# Editing a nanobody against a phage tail assembly protein

The surface this nanobody covers on its target, a phage tail assembly protein, is pieced together from short helices, loops and the edge of a strand. Acidic side chains lie beside a nonpolar stretch of valine, isoleucine and proline, with a lysine and an arginine nearby. The binder reaches it through its CDR1 and CDR3 loops.

Target sequence: MIVTLTKEITVGGEKVKELTIRAPEYDEIAKFGMPFSYSDHGSAKIDMSCTLAYLPVLADIPPSSAKQLLPKDLVTISMQIVGFFTASEVSVS

Starting nanobody: EVQLVESGGGLVQAGDSLRLSCTASGRTSIIYNMAWFRQAPGKEREFVSVISLSDGRTDYADSVRGRFSISADSAKNTVYLQMNSLKPEDTAVYYCAVSYLRSGRFLPTADAYYHWGQGTQVTVSS

Predicted structure:
């Protein structure tokens, strides 16, 4: 999955305008857990501390580079990361 | 969590050899790369060598290329650094480090590493 950034960031001395976010694998899920929870009324709530732990690993960038991302882009990427946990059920149907 | 334990440091003479080892324990299945860095007093931590646990590819800092050799025993979650033709300039604390990143392009930088060992002292007397 490709995410176009609102503002480019610097990764390893290069300017980057897009990040490729891969799906997490079994052992990453075991380490980092479920990046969302349900409220008392059943609505889904992004767990941002969890999605931000996934982010540098799934984007294949150093954690320090991830700190350059604007809040809008952090939310966009976090939604994509949560989407990996729900998109396969949609695909199966 | 991942824990790293280095061993094999010591005091040696210039021209001697020394072999360092580092064993990873805990949740090791997402470790893609294991590396050695070193830090001399008053200097920044510098890259020494890295090995990919997936395909065995290696890389070395120019200052140690041809003298140092990195290898891994993936069954034991252990990486080794064979240091030959040691020089006083090699005196430093040597740190083992692990990265979850798959790309090799960032591996010479300390920022790419998620967990670090406590370090083992190597002293090379002239």
């Amino acid at each position: 999955m490709i995410v176009t950034l609102t503002k480019e960031i610097t990764v390893g001395g290069e300017k980057v305008k897009e990040l490729t976010i891969r799906a997490p694998e079994y052992d990453e899920i075991a380490k980092f857990g479920m990046p969302f929870s349900y409220s008392d009324h059943g609505s889904a709530k992004i767990d941002m501390s969890c999605t931000l732990a996934y982010l540098p690993v799934l984007a294949d960038i150093p954690p320090s580079s991830a700190k350059q991302l604007l809040p809008k882009d952090l939310v966009t990427i976090s939604m994509q990361i949560v989407g990996f946990f729900t998109a396969s059920e949609v695909s199966v149907s | 969590e991942v824990q790293l334990v280095e061993s094999g440091g010591g005091l040696v003479q210039a021209g001697d050899s020394l072999r360092l080892s580092c064993t990873a324990s805990g949740r090791t299945s997402i470790i893609y790369n294991m590396a050695w860095f070193r830090q001399a007093p008053g200097k920044e931590r510098e890259f020494v060598s890295v090995i990919s646990l997936s395909d065995g590819r290696t890389d070395y800092a120019d200052s140690v290329r041809g003298r140092f050799s990195i290898s891994a025993d993936s069954a034991k979650n252990t990486v080794y650094l064979q240091m030959n033709s040691l020089k006083p300039e090699d005196t430093a604390v040597y740190y083992c480090a692990v990265s979850y990143l798959r790309s090799g392009r960032f591996l010479p930088t300390a920022d790419a590493y998620y967990h670090w060992g406590q370090g083992t002292q190597v002293t090379v007397s002239s």

All structures here are computed, and each edit's effect is inferred from how a prediction model scores the interface, with nothing measured. Each trial modifies the baseline, meaning the best design so far. Residues are numbered sequentially along each chain, without an antibody numbering scheme.

## Trial 1: S29N

The binder's Ser29, in CDR1, rests against the target's Asp27. Swapping it for asparagine leaves the score about level, so the baseline stays. Asn29 touches the same aspartate, while the binder's Leu101 loses contact with the target's Pro62. In this setting, either small polar residue seems to serve.

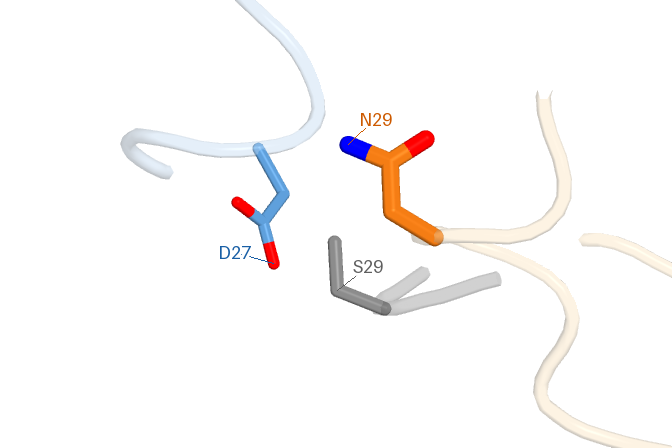
S29N beside Asp27, with the old side chain in gray, the new one in orange and target residues in blue. Here and below, any dashes link polar atoms that lie close in one sampled model; the text counts only contacts that most of the models share.

## Trial 2: Y100I

In CDR3, Tyr100 hydrogen-bonds to the target's Lys31 and lies against both that lysine and Val57. With isoleucine here, the design is predicted to bind worse. The model cannot place it confidently, so the reason is an inference: a shorter, branched side chain probably cannot span the same surface.

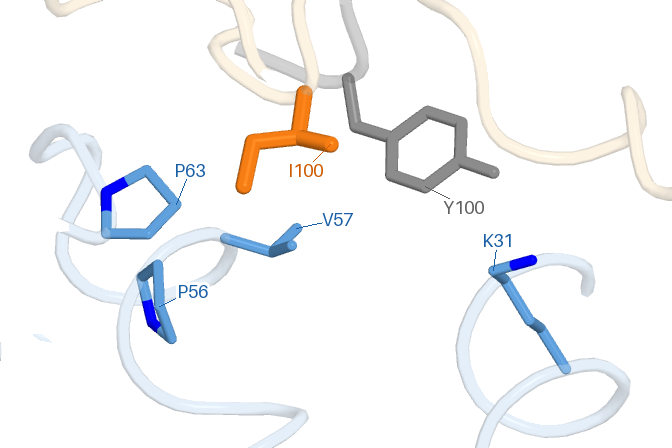
Y100I with the target's Lys31, Pro56, Val57 and Pro63.

## Trial 3: L101Y

Next along CDR3, Leu101 nestles against the target's Asp60, Ile61 and Pro62. Tyrosine in its place is strongly disfavored by the calculation, and no reliable pose emerges. A rigid ring may be too bulky for a spot that leucine fits.

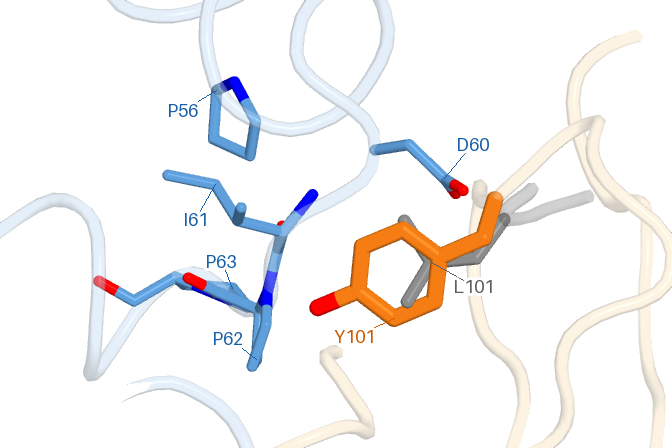
L101Y near the target's Asp60, Ile61 and Pro62.

## Trial 4: Y114R

Tyr114, late in CDR3, covers the target's Val57 and Pro63. The arginine variant is inferior by the score. Its placement is uncertain, but a flexible, charged side chain is plausibly a poor substitute for a ring on these nonpolar residues.

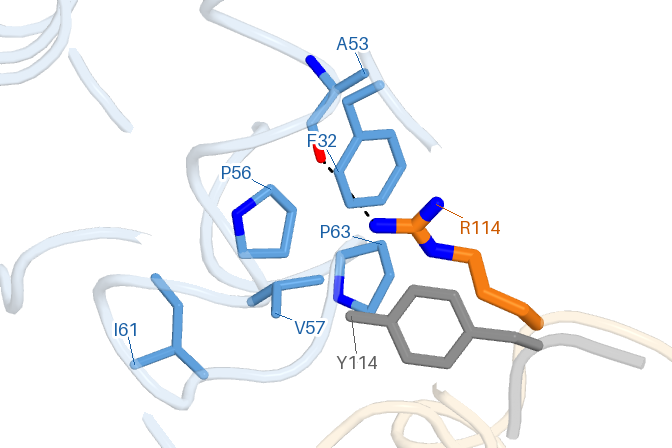
Y114R with target residues including Val57 and Pro63.

## Trial 5: R27L and D111I

Arg27 in CDR1 hydrogen-bonds to the backbone of the target's Ala30 and leans on Lys31, while Asp111 in CDR3 only grazes the target's Pro62, Pro63 and Ser64. Making them leucine and isoleucine, respectively, is disfavored by the calculation. Both edits trade charge for hydrocarbon, and with the pose unresolved, neither can be singled out.

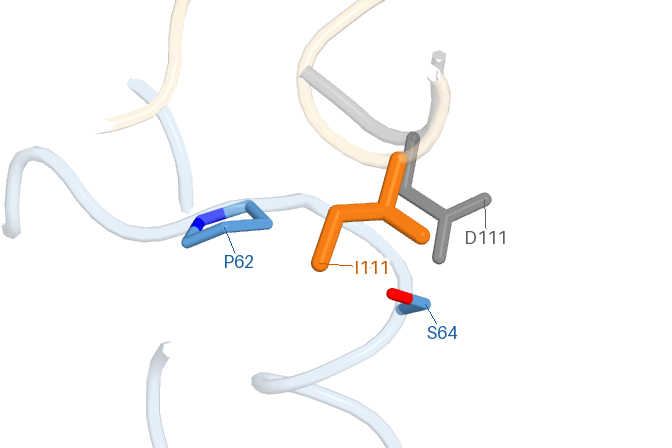
D111I beside the target's Pro62 and Ser64.

## Trial 6: R102V

Arg102 in CDR3 forms a salt bridge with the target's Glu25 and a backbone hydrogen bond to Asp60, while brushing the like-charged Arg22. Valine here is predicted to bind worse. The model settles on no clear arrangement, but losing the salt bridge likely costs more than escaping the target's arginine saves.

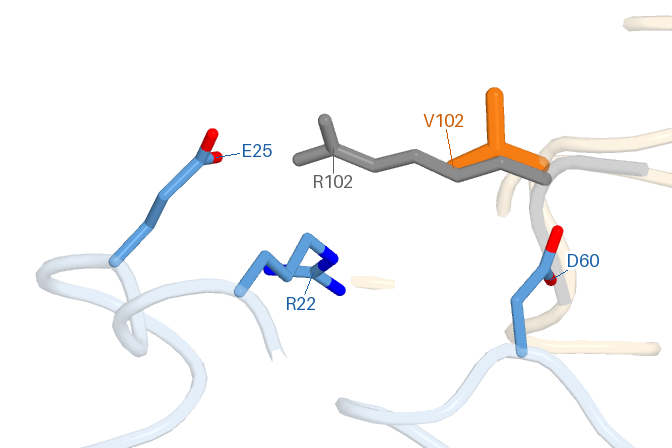
R102V laid onto the earlier design's pose, with the target's Arg22, Glu25 and Asp60.

## Trial 7: L101F

Phenylalanine now replaces the binder's Leu101, the residue lying on the target's Asp60, Ile61 and Pro62. By the score, the result is inferior, and it docks without confidence. Since this ring lacks a hydroxyl, tyrosine's polar tip is unlikely to be the whole problem in trial 3.

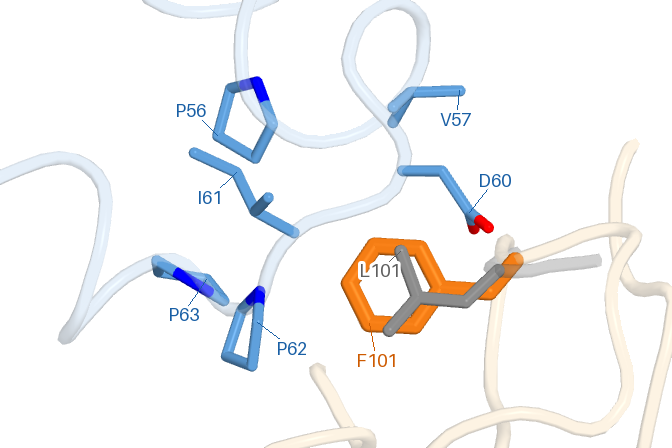
L101F against the target's Asp60, Ile61 and Pro62.

## Trial 8: Y100V and D111A

Two CDR3 side chains shrink: Tyr100, which meets the target's Lys31 and Val57, and Asp111, which skims Pro62 through Ser64. Predicted binding is much worse, and the complex is poorly defined. Lost reach at position 100 would fit trial 2, though the alanine may contribute.

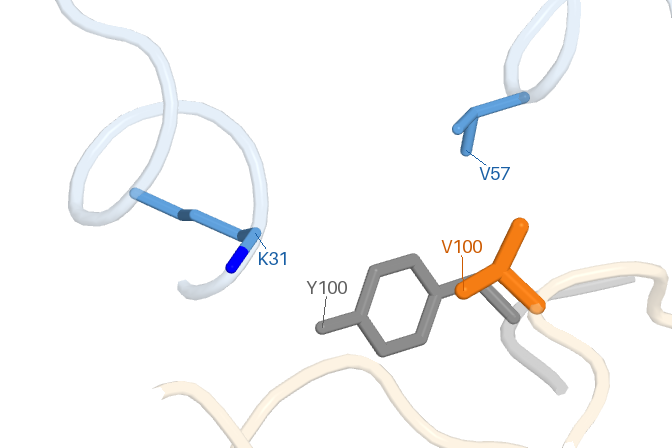
Y100V with the target's Lys31 and Val57.

## Trial 9: L101Y and F106Y

This trial puts tyrosine at both Leu101, on the target's Asp60 through Pro62, and Phe106, a CDR3 residue touching the target's Val11, Gly12 and Pro62. The calculation strongly disfavors the pair and offers no dependable structure. L101Y alone already causes a large drop, so little can be learned about F106Y.

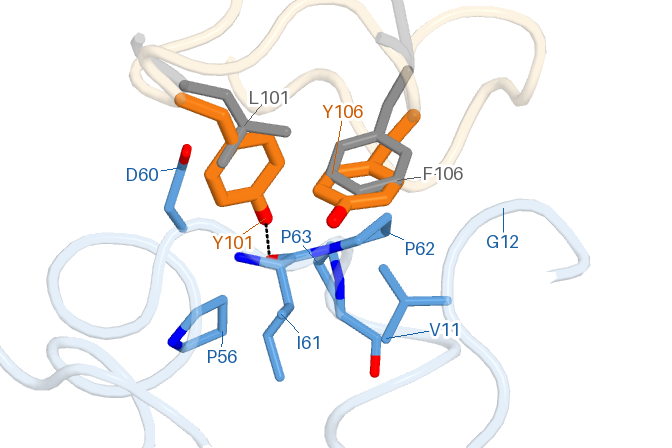
L101Y and F106Y with target residues including Val11, Gly12, Ile61 and Pro62.

## Trial 10: L101W

Tryptophan takes over from the binder's Leu101 against the target's Asp60, Ile61 and Pro62. This design is far inferior by the score, with no trustworthy pose. All three aromatic replacements fall below leucine, which suggests a site suited to a compact aliphatic group.

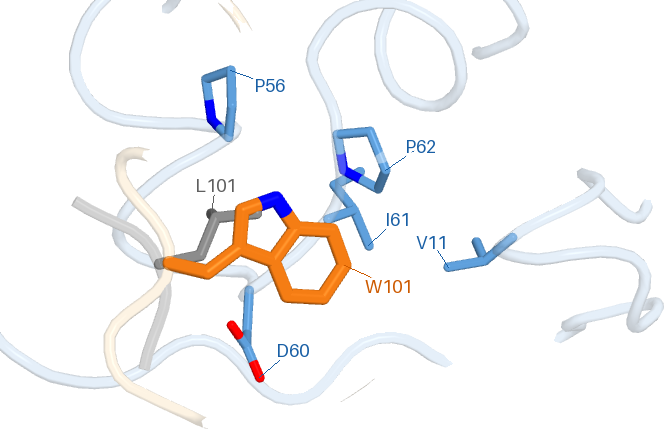
L101W near the target's Val11, Asp60, Ile61 and Pro62.

## Trial 11: Y100H and F106D

Histidine replaces the binder's Tyr100, on the target's Lys31 and Val57, and aspartate replaces Phe106, on Val11, Gly12 and Pro62. Together they are predicted to bind much worse. The binder's position is left in doubt. Putting a charge against nonpolar residues could be costly, as could the smaller ring at 100, and this trial cannot separate the two.

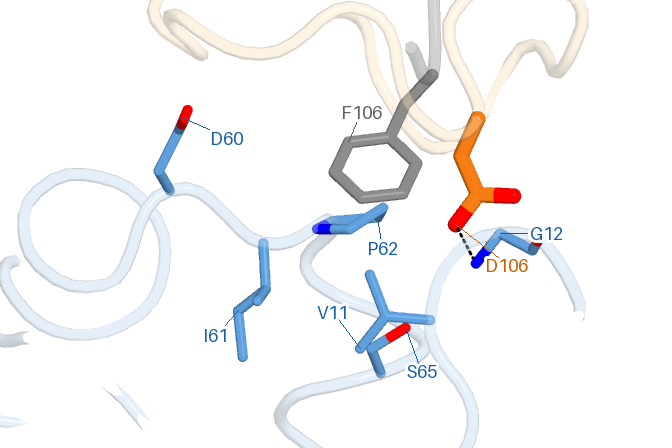
F106D with the target's Val11, Gly12, Ile61 and Pro62.

## Trial 12: Y100E

The binder's Tyr100, which contacts the target's Lys31 and Val57, becomes glutamate. The calculation disfavors this edit and yields no firm pose. Glutamate could in principle pair with the lysine but would cover the valine poorly. Taken with the isoleucine result, this suggests that tyrosine's broad ring matters.

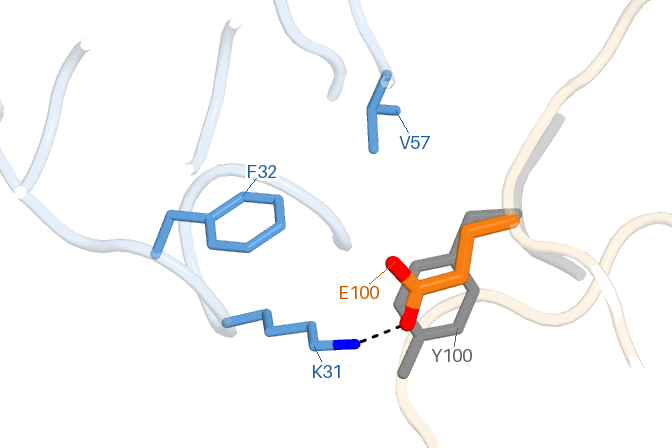
Y100E with the target's Lys31, Phe32 and Val57.

## Trial 13: I30Y and S103H

Ile30 in CDR1 sits against the target's Asp27, Glu28 and Lys31, and Ser103 in CDR3 makes a backbone hydrogen bond to Asp60. Changing them to tyrosine and histidine gives a design inferior by the score. The model is unsure how it docks, and either larger side chain might crowd a close contact.

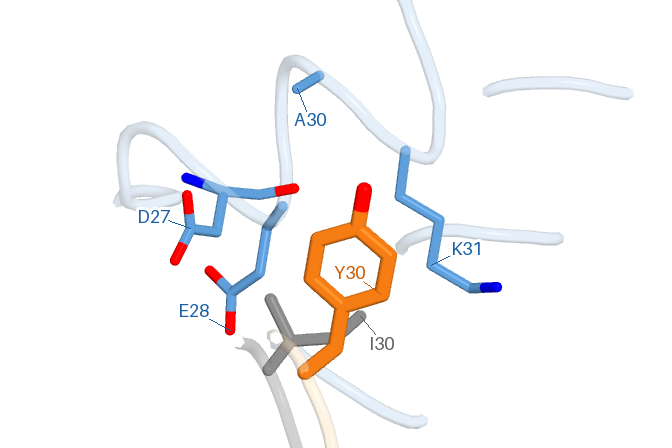
I30Y beside the target's Asp27, Glu28, Ala30 and Lys31.

## Trial 14: F106V and Y114G

The binder's Phe106, on the target's Val11, Gly12 and Pro62, becomes valine, and Tyr114, on Val57 and Pro63, becomes glycine. The variant is predicted to bind worse and has no well-defined pose. Stripping the ring from 114 may be enough to explain this, given trial 4, so valine's own effect remains open.

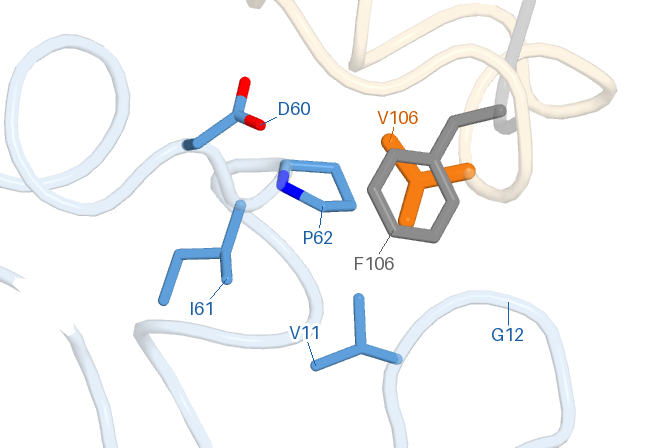
F106V near the target's Val11, Gly12, Ile61 and Pro62.

## Trial 15: R27W and F106I

Tryptophan replaces the binder's Arg27, which meets the target's Ala30 and Lys31, and isoleucine replaces Phe106, which meets Val11, Gly12 and Pro62. The pair is favored by the calculation, and both edits enter the baseline.

Trp27 makes no lasting contact with the target, while Ile106 lies on the target's Ile61 and Pro62. That proline also gains a contact with the binder's Asp111 and loses one with Leu101. Isoleucine may fit this nonpolar patch more neatly, but neither edit is tested alone, so the credit cannot be assigned.

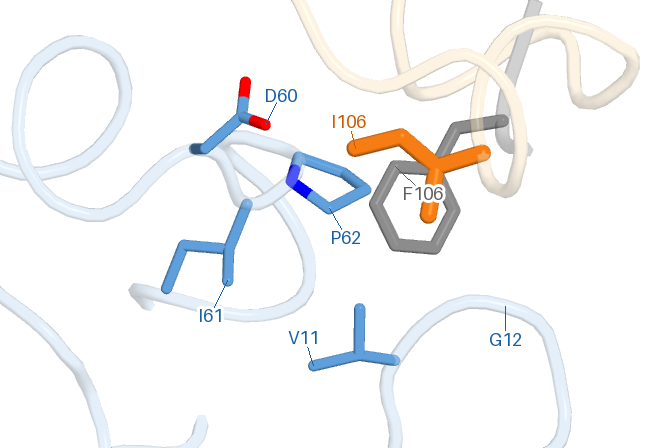
F106I with the target's Val11, Gly12, Ile61 and Pro62.

## Trial 16: S29N

In the new baseline, the binder's Ser29 both touches and hydrogen-bonds to the target's Asp27. Asparagine is tried again, and the design is predicted to bind far better, so the edit is carried forward.

Asn29 still rests on Asp27 but lacks the hydrogen bond, so the contacts do not explain the gain. The same edit makes little difference in trial 1, which suggests that its value depends on R27W, F106I or both.

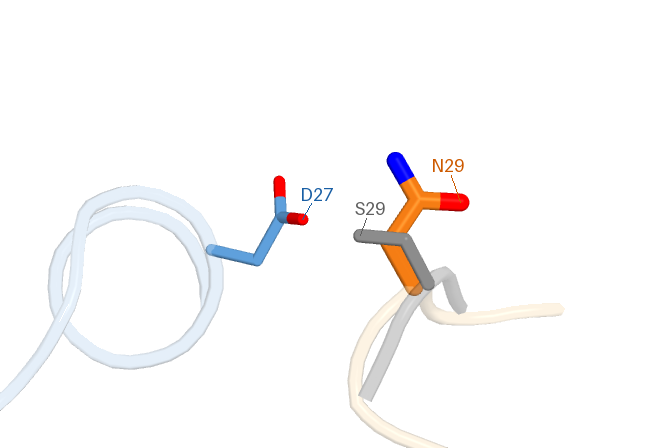
S29N beside the target's Asp27.

## Trial 17: G104R

Gly104 in CDR3 has no persistent contact with the target. Arginine here is superior by the score and joins the baseline. Arg104 makes no stable contact either, leaving the cause unclear. It might restrain the loop or add positive charge near an acidic surface.

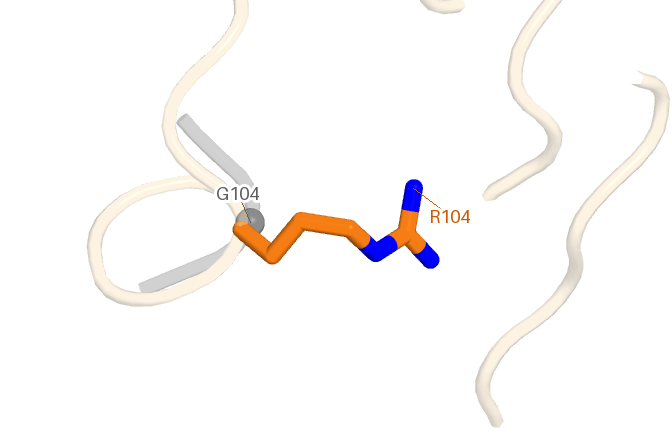
G104R, with no target residue close enough to be drawn.

## Trial 18: R102G

The binder's Arg102 now forms salt bridges with the target's Glu25 and Glu28, keeps its backbone hydrogen bond to Asp60, and remains near Arg22. Glycine in its place is heavily disfavored by the calculation, and the baseline stands. No convincing pose results. As with valine, the lost charge pairing is the likely cause, and glycine may also loosen the loop.

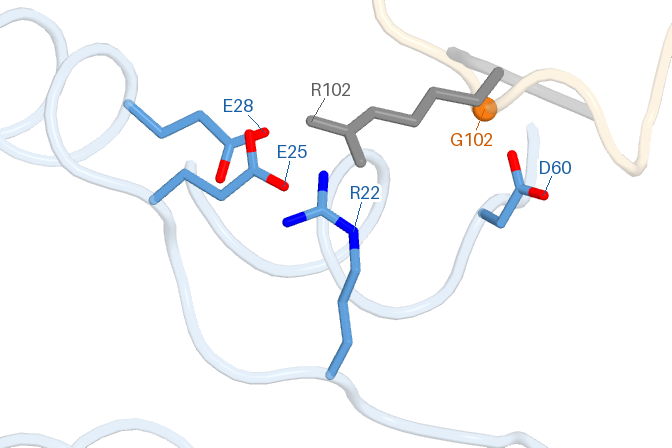
R102G with the target's Arg22, Glu25, Glu28 and Asp60.

## The final design

The best design overall comes from trial 17 and carries R27W, S29N, G104R and F106I. It is predicted to bind far better than the starting nanobody, and its interface is modelled with confidence.

Final nanobody: EVQLVESGGGLVQAGDSLRLSCTASGWTNIIYNMAWFRQAPGKEREFVSVISLSDGRTDYADSVRGRFSISADSAKNTVYLQMNSLKPEDTAVYYCAVSYLRSRRILPTADAYYHWGQGTQVTVSS

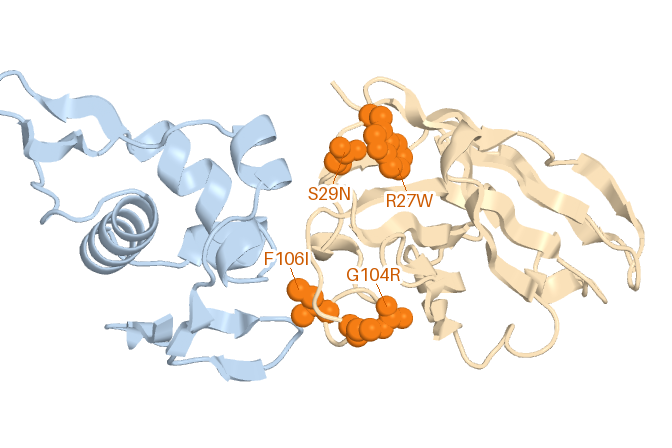
The whole final complex, with the target in pale blue, the binder in pale orange and side chains that differ from the start as orange spheres.

## What this target wants from a binder

On the target's nonpolar stretch, the predictions favor a mix of rings and compact aliphatic side chains from CDR3. Tyr100 covers the target's Val57, though its hydrogen bond to Lys31 is absent from the final model, and Tyr114 covers Pro63. Leu101 fits against Asp60 and Ile61, and Ile106, introduced together with Trp27, against Ile61 and Pro62.

For the acidic residues, the predictions favor arginine at binder position 102, pairing with the target's Glu25 and Glu28, while the backbone at 102 and 103 hydrogen-bonds to Asp60. The final model also has the binder's Arg105 reaching the target's Glu14 and the backbone of Val11, and Asp111 hydrogen-bonding to Ser64, though neither is tested alone.

In CDR1, Asn29 rests on the target's Asp27, Ile30 lies along Asp27, Glu28, Lys31 and Phe32, and Tyr32 hydrogen-bonds to Glu28. The calculation favors Asn29 once Trp27 and Ile106 are present, and it also favors Arg104, in both cases for reasons the contacts do not reveal.

The predictions argue against aromatic rings at binder position 101, against giving up the tyrosines at 100 and 114, and against removing the arginine at 102.